The target is a DNA-binding NtrC family response regulator from Aurantimonas, possibly just one domain of it.

Target sequence: MSSMLVEASVDFSGRSILIIEDEALIAMEMQEAIEAAGGTVIGPAPSVREAMALIDAGHAIDAAILDIRLSDGISIEVAQRLKSSGVPLIFVTGYDGWHMPGDLEDVPVHRKPNDPENVVRVLFDTWRRVRE

Starting minibinder: HDDLSDEELEEFIEFALRILRRRARRLMRRARRRGDDDFTEDSIRRELRAFLKKGLRLIFSDPRRIQRLTDEIVDRVMREIFN

The two are predicted to dock like this:
């Protein structure tokens, strides 16, 4: 296959995506982008507490987008919980210089503000790699 | 009306302006790619207003403040893009 121009169309049909984001306008744009790709959104969760409640409710989570800083703390433990369950994830954050624990060092981190279509493509590529 | 300081409100407005500018440009790109003859300046304004108002309802409780912020921010974005 020619790799120069090959890019799979983003397709989350039948997949449930958790969004963890406390800024409403960003969360709304992420949700729209996921839904445009055929996905279903769990959340958005604006806090660590609400994110954990959604995970504990037993939702089938296929992938996740997380901000590092939330209204009630840092999302590291949420990310660790998701990753240990085999859920592909990415971070989107406005914060620089955050040091990740070793078990999260391979998680992609993207800066805010970011184009929601680009964020969703990065998530899709991450999800696809984990499944391969 | 809410518990934001004047400085925090100014930061929010600048943030909202950045989001809406990007959104407007994205809407115009999509319409141009489709050759959408029904696409108008009014349709962009309506979409931005609906989007921002929905978001402001998650942040603020006072309907009059929501309306004023929506009008002010959307009008500014539209002037930047079309004037």
């Amino acid at each position: 296959m020619s790799s120069m121009l090959v890019e799979a169309s983003v397709d989350f049909s039948g997949r449930s995506i958790l969004i963890i984001e406390d800024e409403a306008l960003i969360a709304m744009e992420m949700q729209e982008a996921i839904e445009a790709a055929g996905g279903t959104v769990i959340g958005p969760a604006p806090s660590v507490r609400e994110a954990m409640a959604l995970i504990d409710a037993g939702h089938a989570i296929d992938a996740a987008i997380l901000d590092i800083r939330l209204s009630d703390g840092i999302s590291i433990e949420v990310a660790q919980r998701l990753k240990s369950s085999g859920v592909p994830l990415i971070f989107v954050t406005g914060y620089d210089g955050w040091h990740m624990p070793g078990d999260l060092e391979d998680v992609p981190v993207h800066r805010k503000p970011n184009d929601p279509e680009n964020v969703v493509r990065v998530l899709f590529d991450t999800w696809r790699r984990v499944r391969e | 009306h809410d518990d934001l300081s004047d400085e925090e409100l100014e930061e929010f407005i600048e943030f909202a302006l950045r989001i809406l500018r990007r959104r407007a440009r994205r809407l115009m790109r999509r319409a141009r790619r489709r050759g959408d003859d029904d696409f108008t300046e009014d349709s962009i304004r309506r979409e931005l207003r609906a989007f921002l108002k929905k978001g402001l309802r998650l942040i603020f409780s006072d309907p009059r403040r929501i309306q004023r912020l929506t009008d002010e921010i959307v009008d500014r974005v539209m002037r930047e893009i079309f004037n």

All structures and outcomes here are computed predictions, and none has been checked by experiment.

The first variant carried Arg22→Glu and Leu58→Glu. Binder Arg22 had formed a salt bridge with target Glu29, lain against Pro113 and Asn114, and hydrogen-bonded to the Asn114 backbone. Leu58 had rested on the target's Ala24 and Met28. The pair was predicted to destabilize the complex severely, and no reliable pose emerged. A negative charge facing Glu29 was a plausible cause, though either mutation could have contributed.

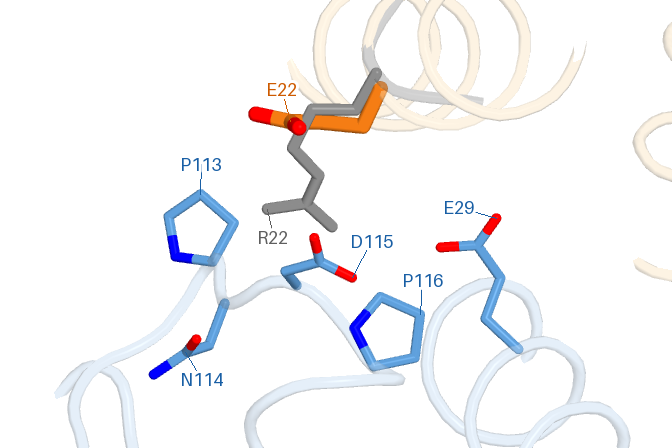
Arg22→Glu overlaid on the earlier pose near target Glu29 and Pro113 to Pro116, with the old side chain gray, the new one orange and target residues blue. Here and below, any dashes link polar atoms that lie close in one sampled model; some don't hold up in repeat predictions, and the text doesn't count them.

Phe12→Tyr and Arg23→Met changed the binder's first helix, where Phe12 had touched target Leu25 and Arg23 had paired with Glu29 and Glu32. Predicted binding stayed about level, so the template, the best design so far, was unchanged. The binder docked differently, with Tyr12 on target Ala24 and Leu25 and Met23 only grazing Glu32 and Glu35. The new arrangement may have offset the lost salt bridges.

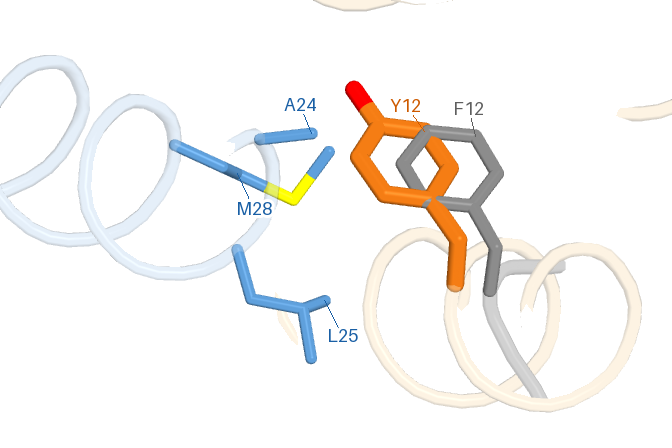
Phe12→Tyr near target Ala24, Leu25 and Met28, with the old binder overlaid on the new pose.

Ala16→Tyr enlarged a residue that had just brushed target Leu25, while Leu58→Met altered the second helix's contact with target Ala24 and Met28. This variant was expected to be a much weaker binder and could not be placed with confidence. A tyrosine ring may have needed more room than the alanine site offered.

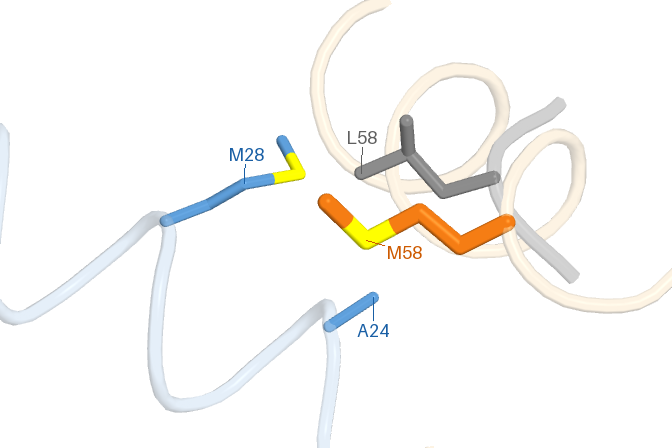
Leu58→Met overlaid on the earlier pose beside target Ala24 and Met28.

Next came Arg26→Lys and Arg29→His. Binder Arg26 had made a salt bridge to target Glu29 and leaned on Pro116, whereas binder Arg29 had hardly reached target Asp115. The predicted complex was sharply destabilized, with no trustworthy pose. Lysine keeps the charge but lacks arginine's broad hydrogen-bonding tip, and histidine is shorter and mostly neutral, so both may have suited this acidic patch less well.

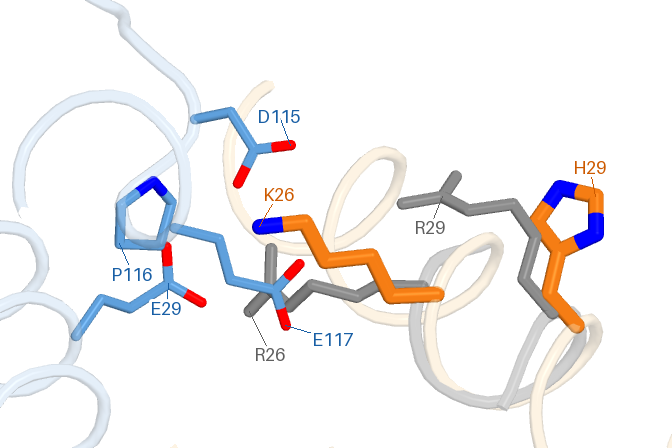
Arg26→Lys and Arg29→His overlaid on the earlier pose near target Glu29, Asp115, Pro116 and Glu117.

Ile19→Val trimmed a residue in faint contact with target Leu25, Ile26 and Glu29, and Arg26→His replaced the arginine between target Glu29 and Pro116. Expected binding fell steeply, and the docking was uncertain. Histidine's poor ability to maintain the salt bridge seemed a likelier cause than the loss of one methyl group.

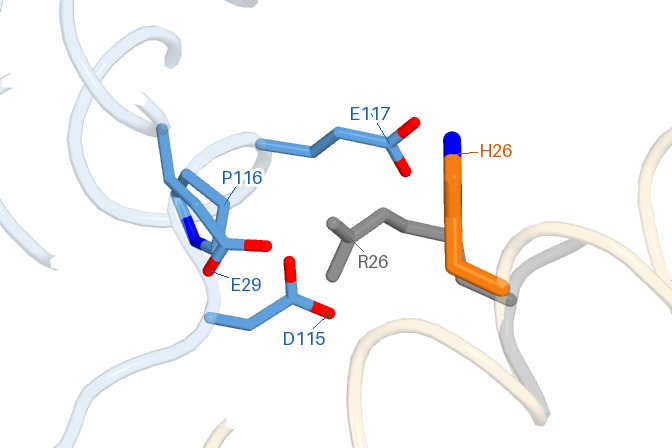
Arg26→His overlaid on the earlier pose near target Glu29, Asp115, Pro116 and Glu117.

Ala16→Gly and Ile19→Phe involved two binder residues that had only skimmed the surface around target Leu25. A far weaker binder was predicted, without a dependable pose. Such light contacts explained little, but glycine can loosen a helix, and phenylalanine may have crowded the interface.

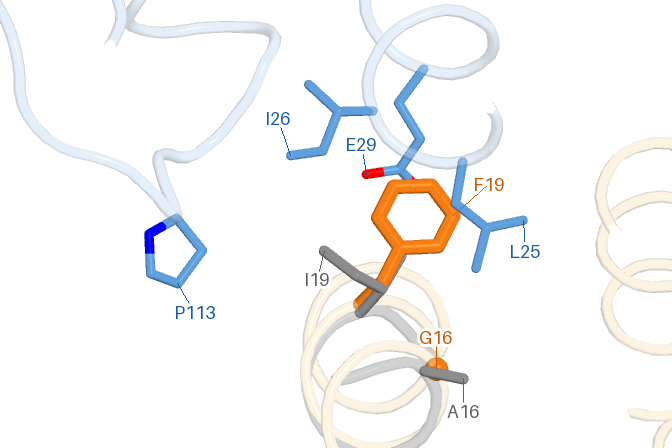
Ile19→Phe and Ala16→Gly overlaid on the earlier pose near target Leu25, Ile26, Glu29 and Pro113.

The same lightly engaged isoleucine changed in Ile19→His, alongside Arg26→Met at the salt bridge to target Glu29. Together they were predicted to destabilize the complex greatly, and no convincing arrangement was found. Methionine offers a long chain but no charge. Every replacement of Arg26 had now fared badly, suggesting a need for arginine, although each had come with a second mutation.

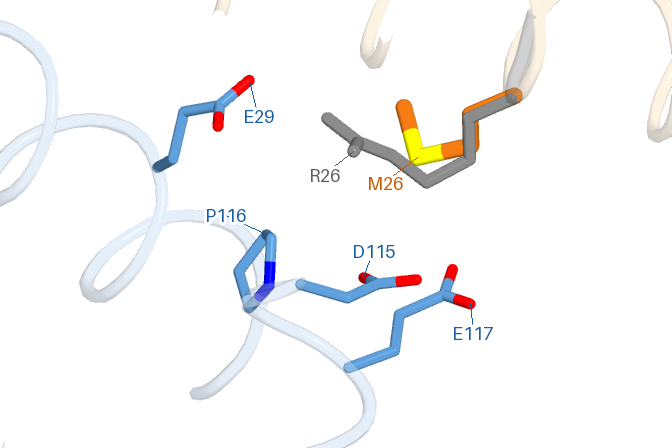
Arg26→Met overlaid on the earlier pose near target Glu29, Asp115, Pro116 and Glu117.

Lys54→Arg was paired with Asp75→Ser. Lys54 had lain against target Met28, while Asp75, on the binder's third helix, had no lasting contact with the target. The variant was predicted to stabilize the complex and became the template. Arg54 kept the Met28 contact and added a salt bridge to target Glu32, probably thanks to its longer reach. Ser75 remained out of contact, though an indirect contribution could not be excluded.

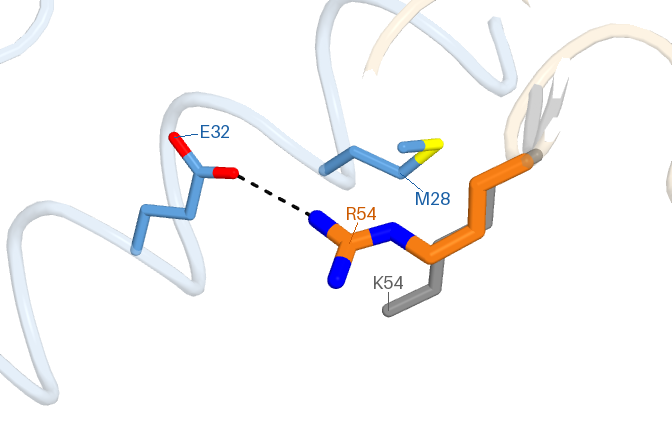
Lys54→Arg beside target Met28 and Glu32.

Arg54→Phe then replaced that link to target Met28 and Glu32, and Gly55→Ile added bulk at a spot that had grazed target Ala24, Leu25 and Met28. The result was expected to bind far more weakly and had no reliable pose. Phenylalanine cannot form the salt bridge, and isoleucine may have held the second helix away from the target.

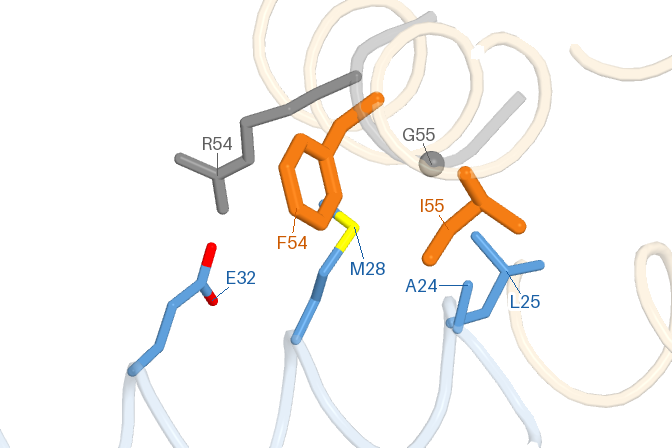
Arg54→Phe and Gly55→Ile overlaid on the earlier pose near target Ala24, Leu25, Met28 and Glu32.

In Phe51→Met and Leu52→Ala, both original residues had pressed on target Leu25, with Phe51 also covering Met28 and Glu29. Heavy destabilization was predicted, and the binder's position became unclear. Giving up a rigid ring and shortening its neighbor probably left this hydrophobic patch poorly covered.

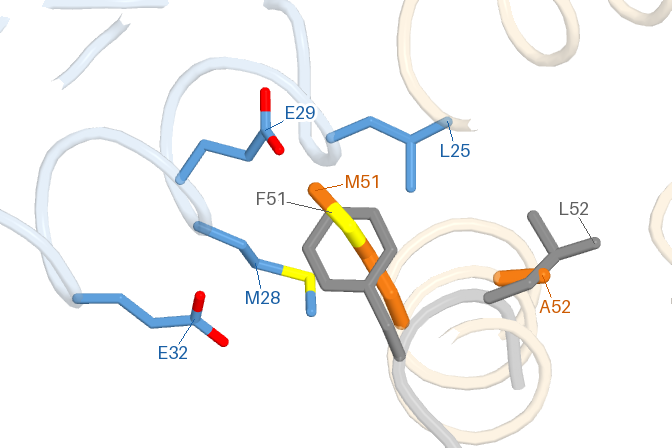
Phe51→Met and Leu52→Ala overlaid on the earlier pose near target Leu25, Met28, Glu29 and Glu32.

Arg22→Ile and Leu58→Gln revisited the first variant's positions. In the template, Arg22 had engaged target Glu29 and the Asn114 backbone, and Leu58 had touched target Ala24 and Met28. This combination was expected to be a stronger binder and took over as the template.

Ile22 settled against target Pro113 and Asp115, while Gln58 held on to Ala24 alone. Elsewhere, binder Arg18 gained contact with target Pro113, Ile19 with target Ile26, and Arg23 with target Glu29. Nonpolar packing along the Pro113 loop apparently made up for the lost polar bonds, without the charge repulsion that glutamate would bring. Neither mutation could be credited separately.

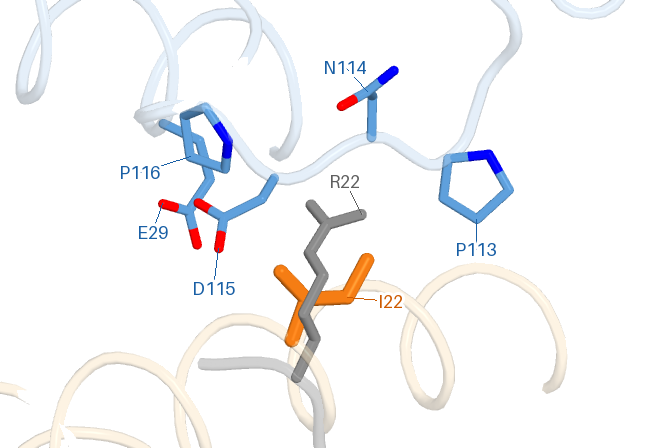
Arg22→Ile near target Glu29, Pro113, Asn114, Asp115 and Pro116.

Arg30→Glu reversed a charge that had paired with target Glu117, and Leu52→Trp enlarged a residue resting on target Leu25. The complex was predicted to be much less stable. Glu30 had no steady partner, and Trp52 reached target Leu25 and Met28 in a shifted pose. Binder Phe15 and Ile19 left target Ile26 for Leu25 and Glu29, respectively, and Arg18 traded target Pro113 for a salt bridge with Glu29. Repulsion at Glu117, the bulky tryptophan or both may have displaced the binder.

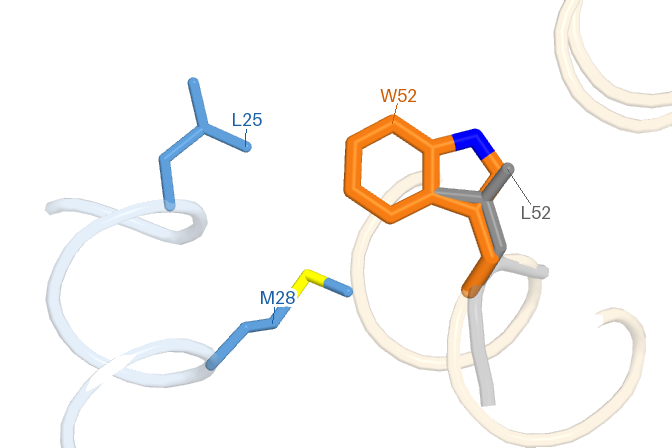
Leu52→Trp beside target Leu25 and Met28, with the old binder overlaid on the new pose.

Two side chains were shortened by Arg23→Ala and Ile59→Val. Binder Arg23 had bridged target Glu29 and Glu32, and Ile59 had touched target Ala24. A much weaker binder was expected, with no credible docking. Losing the salt bridges probably hurt in this pose, although the earlier Met23 variant had found an alternative, and valine may also have loosened the Ala24 contact.

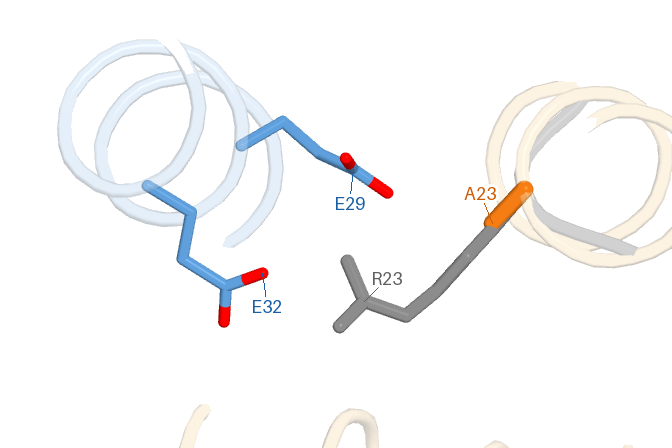
Arg23→Ala overlaid on the earlier pose near target Glu29 and Glu32.

Arg29→Tyr and Arg54→Ser followed. By now binder Arg29 had formed salt bridges with target Asp115 and Glu117, while Arg54 still spanned target Met28 and Glu32. These mutations were predicted to destabilize the complex badly, leaving the pose unresolved. Both removed positive charge opposite acidic residues, the likely source of the loss.

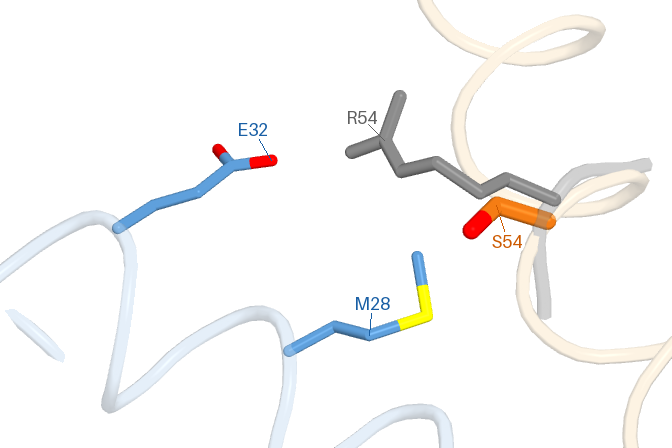
Arg54→Ser overlaid on the earlier pose near target Met28 and Glu32.

Arg23→Met returned, this time with Phe51→Tyr. The arginine had paired with target Glu29 and Glu32, and the phenylalanine had covered target Leu25, Met28 and Glu29. Predicted binding dropped a long way, and no pose was convincing. Tyrosine's hydroxyl may have fitted poorly in the packed site. Met23 had been tolerated only in another template and pose, so it also remained a suspect.

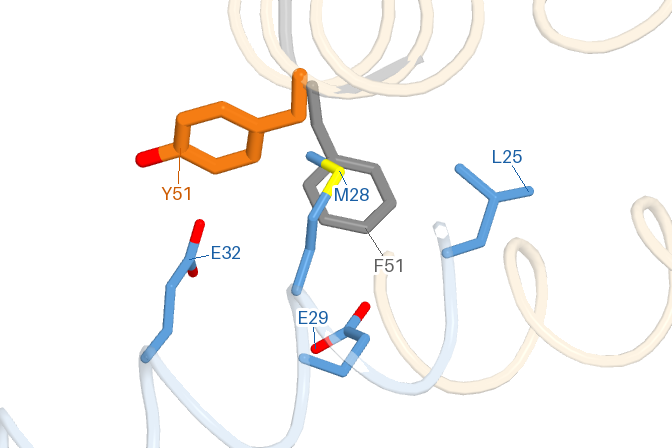
Phe51→Tyr overlaid on the earlier pose near target Leu25, Met28, Glu29 and Glu32.

Ala16→Lys lengthened a residue at the fringe of target Leu25, while Phe51→Ser removed the ring from target Leu25, Met28 and Glu29. This variant was expected to be a far weaker binder. It adopted a different pose, with Lys16 hydrogen-bonded to the backbone of target Gly43 and Ser51 making no steady contact. The original arrangement had probably lost a hydrophobic anchor, and may also have lacked room for lysine.

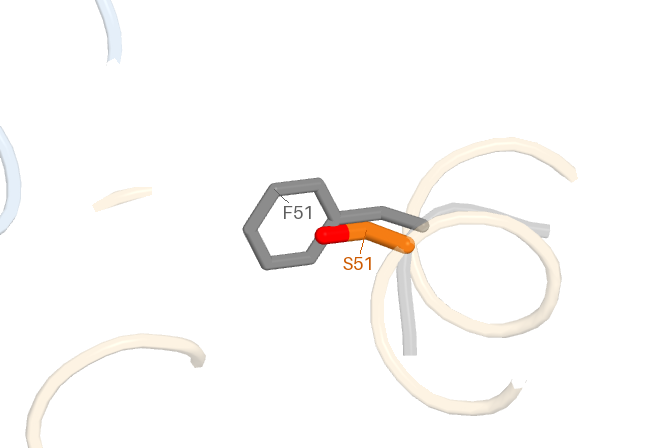
Phe51→Ser with the old binder overlaid on the new pose, where no target residue is close enough to be drawn.

Arg18→Glu was combined with Ile19→Val. In the template, Arg18 had rested on target Pro113 and Ile19 on target Ile26. The pair was predicted to stabilize the complex, making it the new template. Glu18 stayed on Pro113, and both Val19 and binder Phe15 joined it there. Closer packing around the proline seemed the likely benefit, though the two mutations' shares were unknown. Valine's presence here also pointed to His26 as the trouble in their earlier pairing.

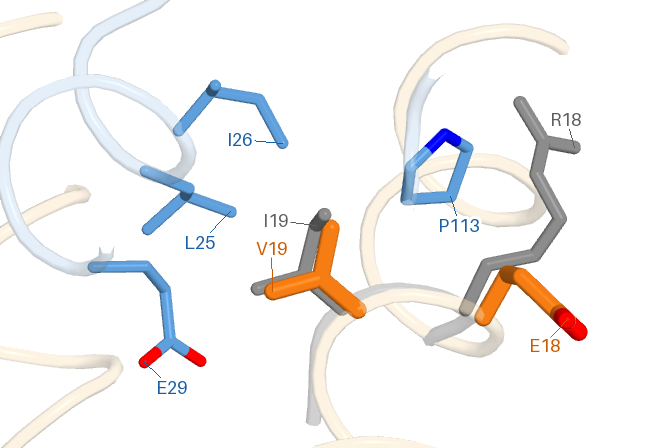
Ile19→Val and Arg18→Glu near target Leu25, Ile26, Glu29 and Pro113.

Phe12→Tyr again altered the ring on target Leu25, now with Arg46→Ala at a second-helix position lacking steady target contact. Predicted stability was essentially unchanged, and the template was kept. Tyr12 only brushed target Glu23 and Leu25, Ala46 stayed clear of the target, and binder Arg23 lost its packing against target Glu29. Position 12 appeared to accept either ring.

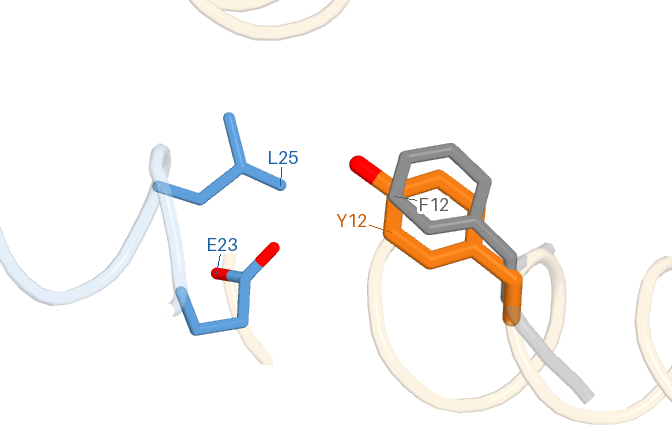
Phe12→Tyr beside target Glu23 and Leu25.

The best design overall carried Arg18→Glu, Ile19→Val, Arg22→Ile, Lys54→Arg, Leu58→Gln and Asp75→Ser. It had a confidently modelled interface and was expected to be a much stronger binder than the starting design.

Final sequence: HDDLSDEELEEFIEFALEVLRIRARRLMRRARRRGDDDFTEDSIRRELRAFLKRGLRQIFSDPRRIQRLTDEIVSRVMREIFN

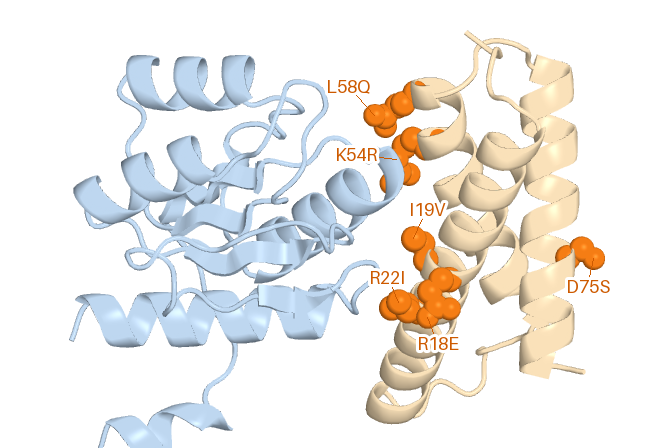
The final complex, with the target pale blue, the binder pale orange and side chains that differ from the start shown as orange spheres.

For this target, the predictions favor nonpolar packing flanked by arginines. On the target's helical patch of Ala24, Leu25 and Met28, they favor binder Phe51, supported by Leu52 and Ile59, with an aromatic ring at position 12 and room for glutamine at 58. Around target Pro113, they favor Phe15 and compact branched residues at 19 and 22, with glutamate acceptable at 18.

The target's acidic residues call for long, positive side chains. In the final model, binder Arg23 and Arg54 met target Glu32, Arg23 and Arg26 met target Glu29, and Arg26, Arg29, Arg30 and Arg33 served target Asp115 and Glu117 between them. Binder Glu47 remained close to the like charge of target Glu32, an untested possible weakness.

The predictions argue against replacing Phe51 or Arg26, stripping away the other bridging arginines, or putting glutamate at 22 or 30. They also discourage changing Ala16, or adding large side chains at 19, 52 or 55. Because mutations always came in pairs, these preferences are inferences, best supported where several replacements at one position agreed.